Side-chain swaps in a minibinder against an AA9 lytic polysaccharide monooxygenase

The target is an AA9 family lytic polysaccharide monooxygenase from Pezizomycotina.

Target sequence: MKNLSVLLSLAATFQGALAHYRWTSLVANGTKTADYYFVRQNTNYNSPVTDVTSNDIRCNAGGLASGASTNTATITAGSTVGFALDQSIYHIGPIQVYMSKAPSTASSYDGSGDWFKLAQLGPSFSSGAINWDATQVGQYTFKLPSSTPSGQYLLRVEHIAVHAASGANGAQFYISCANVNVVGGGSGKPGPTIKLPGGYKATDPGILFNPYYPVPTSYTFPGPAVWSG

Starting minibinder sequence: MSLFMSDEEEKKSEEMFLEYLEIFEQVLKDNFTDKMTEEDAEAMMKNFFNQYKHNKLLSPKYLKLMKEEMLKIVKEAFKKR

Predicted structure:
């Protein structure tokens, strides 16, 4: 460990320059939209959120304040939607997608209501090894259930980097929210739900997680089960 | 994987390699108990490497260096025990 201070100095330079990634764009109707046109602008650049008790766990740092200046995308229930990154994911860990219905417009909504999970991408386990499907992902899309009620929502994506998650507050959350208006919806009843903050604990087994030793044989996603429509 | 990378791509690959070494040093530190054998640490190192070896942002040069440097980190930790 004699070179730790040199490596930490270089890592600090990295964190300020090029080390991390952002979910900058909504993907809708097979098309990557412009950066931050429908996705709420954050204030922490490419730095993660690490405090699951902070309001920043909803829509990243600054994402509650930038809602009013962010356009709302119309998306159709049953269509394929998602997010694109400015750089492919290289830290191990899952992707999860949530939505929360706005009581009025998406752009005015602070995300304090109920959040339901639409999609998750976790590890696979084979031959005593764990492999993370999110690694190298440049965009992530899923099918919005056709039964999703019409209305305005925040659509939230996170990548939970677990490369340093064996220690307290070591999980790193790379989060974005988009303002969306769902049209053509059905009479589904999205759930189960959580609050954010409130629904994650720093000690949850998918947040306080050792991916290296002993080699894991399972992964418990934080938050509720996926609503499949 | 390209054998020839631009200067910018090579710099990014080197930066990522250095970050992964830092992460591995911390991972070893966090798991380094009196019960951990050198064989256990080498298994952990191999598992770490296997989770990152498919990262296309790491050039073949830096993948090889990462494996070599992580092994050196394990060996040095057990010499100091």

Every structure and binding outcome described here is computed rather than measured.

1. The first trial makes the swap E19L in the binder's first helix, where E19 hydrogen-bonds to target Y90 and H91. The predicted direction for binding is upward. L19 gives up those bonds and rests against target L18 and Y90, while binder Q51 gains contact with target W132. A nonpolar side chain probably suits this leucine and aromatic ring better than a charge that is costly to bury. This variant becomes the working design.

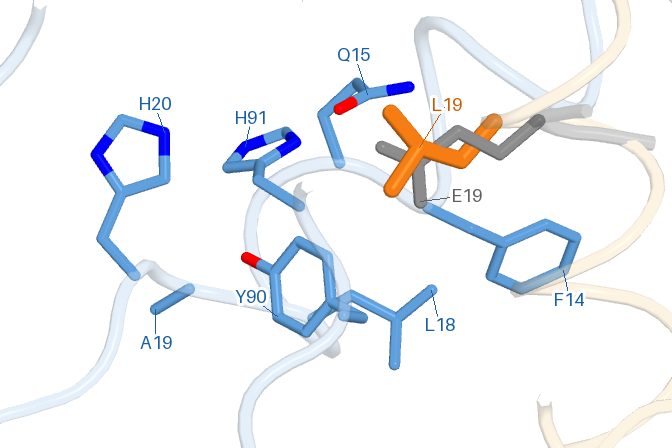
E19L, with the old side chain in gray, the new one in orange and target residues, including L18, Y90 and H91, in blue. Each close-up shows one of several predicted models, with close polar atoms joined by dashes; some don't hold up in repeat predictions, and the text doesn't count them.

2. N31L+Y52W changes binder N31, which hydrogen-bonds to target N210 and touches Y213, and binder Y52, which lies against target I92 and Y212 and hydrogen-bonds to the latter. Set against the working design, the variant's predicted affinity comes out behind. L31 touches target N210 without bonding, and W52 finds no stable contact. Lost polar pairing or the bulk of tryptophan could be responsible, but the effects cannot be separated. Neither swap is kept.

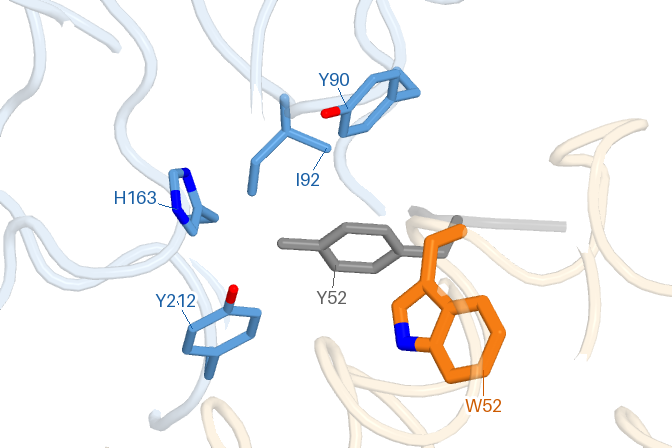
Y52W, shown with target Y90, I92, H163 and Y212.

3. E14K reverses the charge at a position in the binder's first helix that has no lasting contact with the target. The swap has essentially no effect on modelled binding. K14 also stays clear of the target, which probably explains why the sign of the charge matters so little. The working design retains E14.

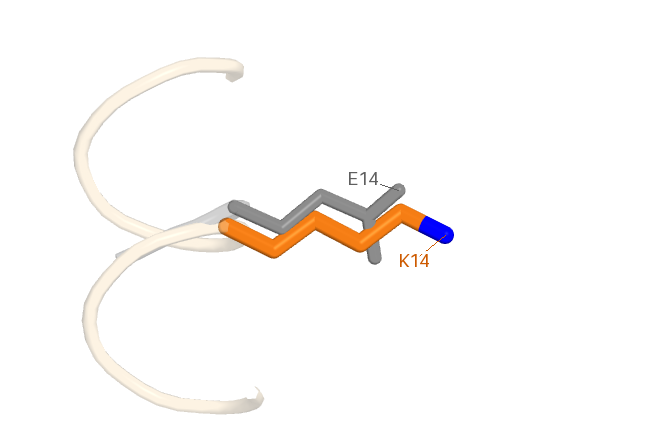
E14K, with no target residue near enough to be drawn.

4. I23N+E69L alters binder I23, which rests on target H163, and binder E69, a third-helix residue that only grazes target L4. Compared with the working design, the pair is predicted to reduce affinity. N23 scarcely reaches target H163, and L69 holds no contact with the target. Losing isoleucine's nonpolar surface against the histidine ring is a plausible cause, though neither swap is tested alone. Both are dropped.

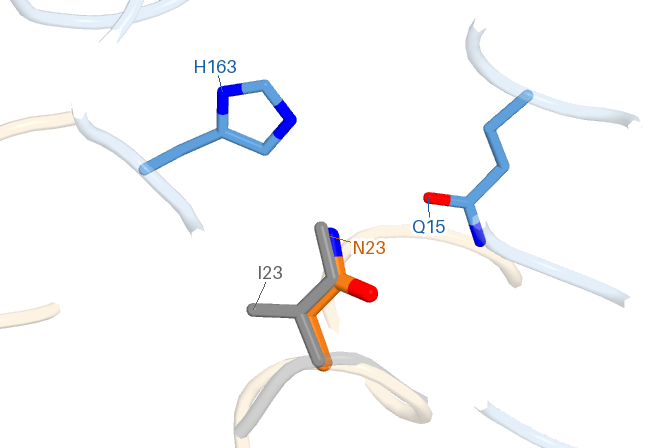
I23N near target Q15 and H163, with the old binder superimposed on the new pose.

5. D40V+N50I falls in the binder's second helix, where D40 both touches and hydrogen-bonds to target Y213, and N50 brushes target N131. Were the binder to take on these swaps, the expected result would be weaker binding. V40 still meets target Y213 but cannot bond to it, and I50 merely skims target A129. Binder N31 and M36 also lose contact with Y213, and binder N47 loses its bond to the target P211 backbone. These losses may outweigh new packing nearby, such as binder A43 against Y213. The working design is unchanged.

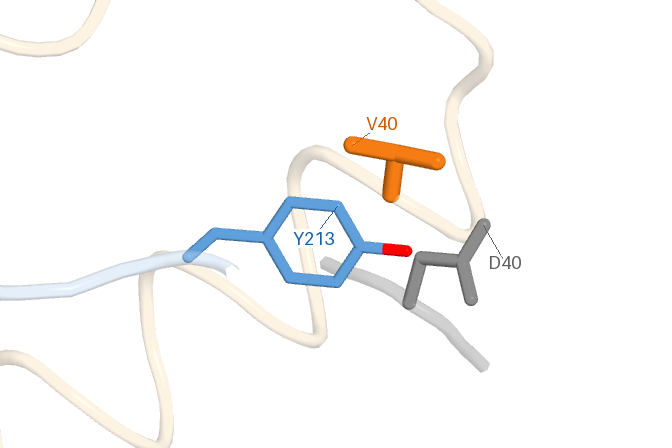
D40V beside target Y213.

6. V27A shortens a side chain in the binder's first helix that sits against target Y212. Computed binding moves upward. A27 still touches the same tyrosine, so the contacts alone do not explain the gain. Alanine favors a helix more than valine does, and its smaller size may let the ring settle more comfortably. The working design now carries E19L+V27A.

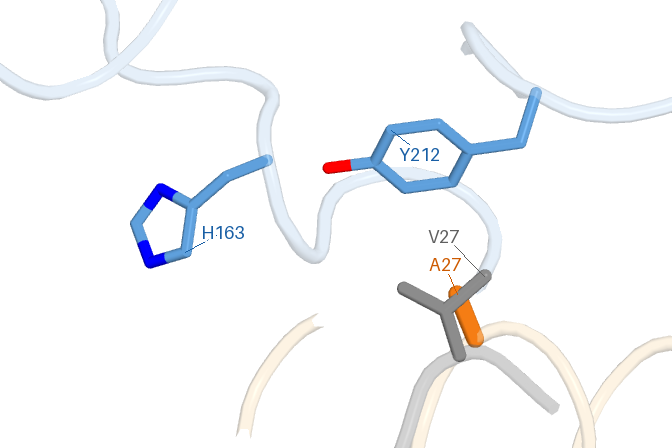
V27A, shown with target H163 and Y212.

7. N55D puts a negative charge in a binder loop, where N55 hydrogen-bonds to target Q136. In predicted affinity, this variant falls behind the working design. D55 keeps a bond to Q136 and also packs against it, but binder Y52 loses its packing against target Y212. That loss, or the cost of partly burying a carboxylate, may outweigh gains such as a bond from binder N47 to the target I130 backbone. N55 stays.

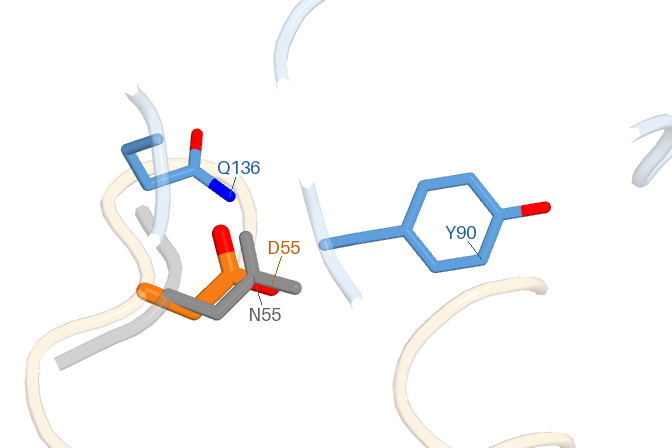
N55D, shown with target Y90 and Q136.

8. D40M+Y62H replaces binder D40, the hydrogen-bond partner of target Y213, and binder Y62, which sits in the third helix without a regular target contact. The pair weakens predicted binding. M40 lies against Y213 without the bond, and H62 remains off the interface. Both valine and methionine at position 40 forfeit this bond, which suggests that it matters, although each comes with a second swap. Neither change is carried forward.

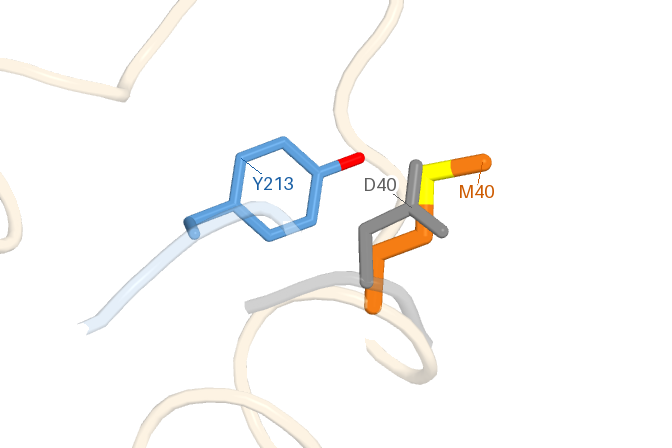
D40M beside target Y213.

9. M44E changes a methionine in the binder's second helix that nestles against target Y212 and Y213. Relative to the working design, it is predicted to reduce affinity sharply. E44 still touches both tyrosines, so the likely problem is chemical: methionine offers aromatic rings a flexible, nonpolar surface, whereas glutamate must shed water to sit there, with no positive partner to compensate. M44 is retained.

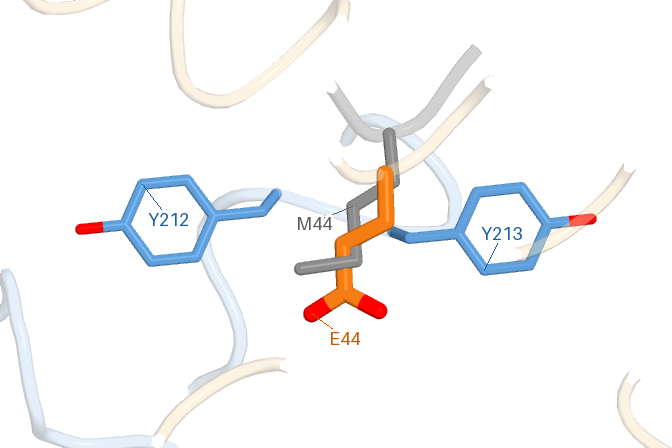
M44E beside target Y212 and Y213.

10. M16L+L57R combines swaps at binder M16, which leans on target Y90, and binder L57, a loop residue with no settled target contact. With both in place, the expected result is an improvement in binding. L16 stays against Y90, and R57 hydrogen-bonds to target S88. Binder L18 also meets target L10, and binder N55 meets target T135. The gain could come from leucine's fit, from a polar residue in the loop, or from both. The pair joins E19L+V27A in the working design.

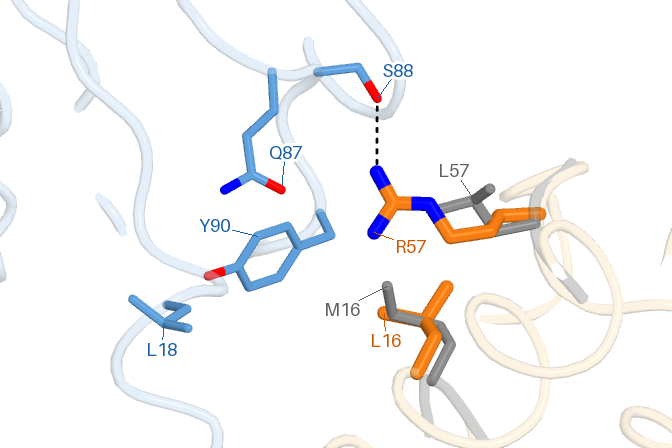
M16L+L57R, shown with target L18, Q87, S88 and Y90.

11. R57E reverses the charge of the binder residue that now bonds to target S88. Predicted binding moves in neither direction. E57 only brushes target S88 and Q136, while binder E15 bonds to the backbone of target L18 and binder L16 packs against that residue. The arginine's bond therefore seems dispensable, or its loss is offset by the new contacts. The working design keeps R57.

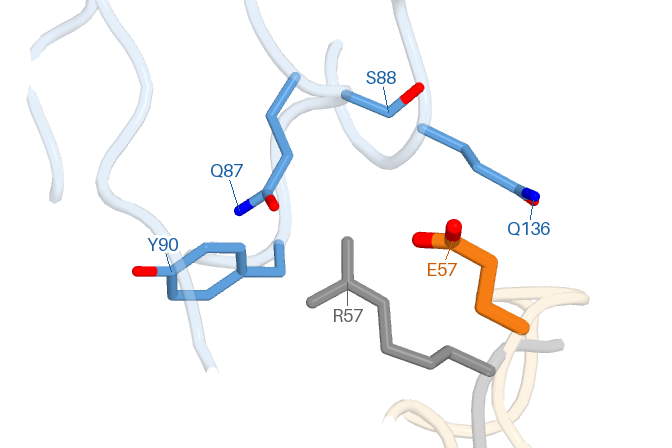
R57E, shown with target Q87, S88, Y90 and Q136.

12. E14Y places an aromatic ring at binder position 14, where glutamate has no persistent target partner. The variant's computed affinity comes out about even with the working design. Y14 does reach target F14, but this contact apparently adds little, so a larger interface need not be a better one. The swap is not adopted.

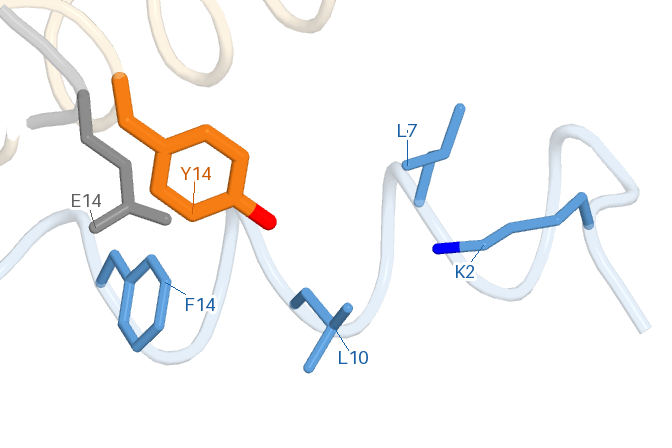
E14Y, shown with target K2, L7, L10 and F14.

13. M44Y+Y52V changes binder M44, which rests on target Y212 and Y213, and binder Y52, which touches target I92 and Y212 and bonds to the latter. Together they greatly weaken modelled binding. Y44 still contacts both tyrosines, while V52 loses its hold on the target. A rigid ring may fit poorly at 44, and valine is probably too short at 52, though their shares of the loss are unknown. Both are discarded.

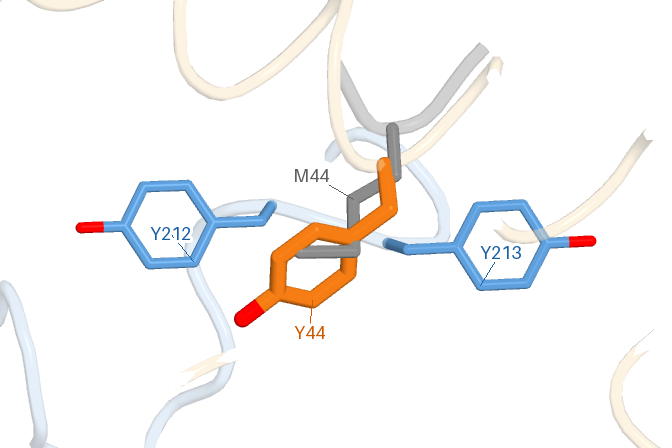
M44Y beside target Y212 and Y213.

14. E14K+Y52R alters binder E14, which stands clear of the target, and binder Y52, the partner of target I92 and Y212. Compared with the working design, the pair is predicted to lower affinity. K14 remains unengaged, while R52 reproduces the tyrosine's packing partners and its bond to Y212. Binder R57 also gains a bond to target Q87. Since E14K alone is neutral in trial 3, Y52R is the likelier cause: a flexible, charged chain may be a poor substitute for a ring here. Neither swap is kept.

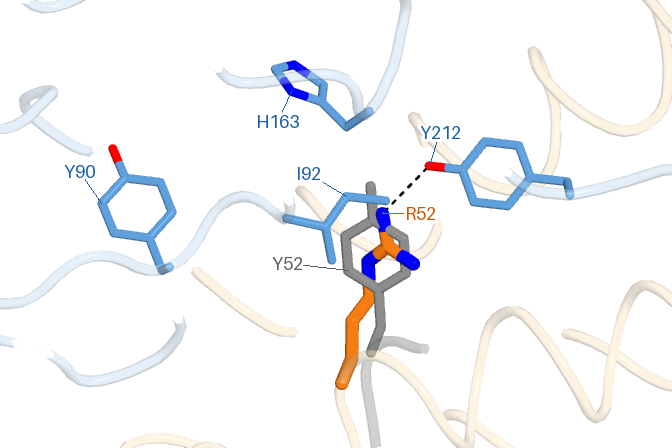
Y52R, shown with target Y90, I92, H163 and Y212.

15. M36F+R57E changes the binder loop residues M36, which touches target Y213, and R57, which bonds to target S88. Were the binder to adopt both, predicted binding would be about the same. F36 keeps the Y213 contact, E57 skims target S88 and Q136, and binder K12 picks up target L18 and Q87. As R57E alone is also neutral, position 36 seems to accept either nonpolar side chain. The working design stays as it is.

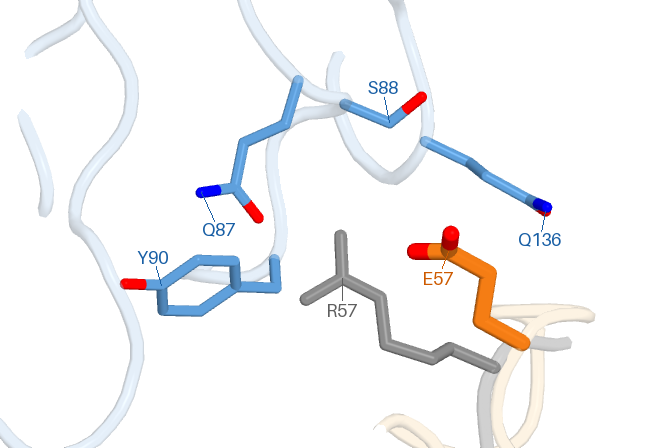
R57E among target Q87, S88, Y90 and Q136.

The best design overall carries M16L+E19L+V27A+L57R. It is predicted to bind far better than the starting minibinder, and its interface is modelled with confidence.

Final sequence: MSLFMSDEEEKKSEELFLLYLEIFEQALKDNFTDKMTEEDAEAMMKNFFNQYKHNKRLSPKYLKLMKEEMLKIVKEAFKKR

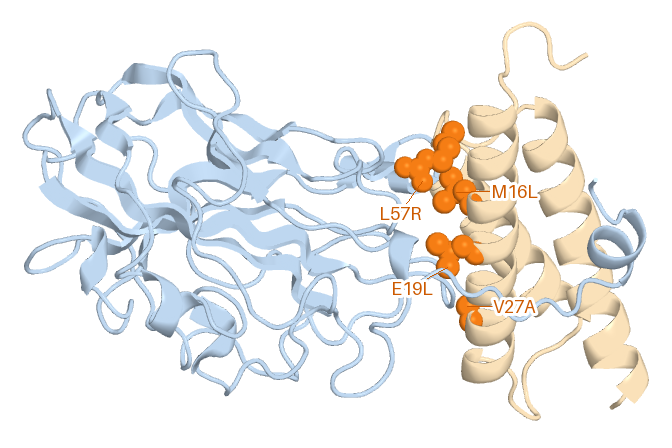
The whole final complex, with the target in pale blue, the binder in pale orange and side chains that differ from the start as orange spheres.

The predictions favor a binder that covers the target's tyrosines with well-fitted, largely nonpolar side chains. At target Y90, that means leucine over glutamate at binder position 19, alongside L16 and Y20. At target Y212 and Y213, it means a small alanine at binder position 27, a flexible methionine at 44, tyrosine at 52, and methionine or phenylalanine at 36. Isoleucine at binder position 23 appears to suit target H163.

Around this packing, the predictions favor keeping the hydrogen bonds from binder N31 to target N210, binder D40 to target Y213, and a neutral binder N55 to target Q136. The evidence at binder positions 16, 23, 31, 36, 40 and 52 comes only from paired swaps. Binder Y20, N47, F48, Q51 and K56 also contact the target but are never varied, while positions 14 and 57 tolerate either charge. The changes to avoid, on these predictions, are a negative charge at binder position 44 above all, aspartate at 55, and probably the replacement of Y52 or the trade of a hydrogen bond at 31 or 40 for nonpolar contact alone.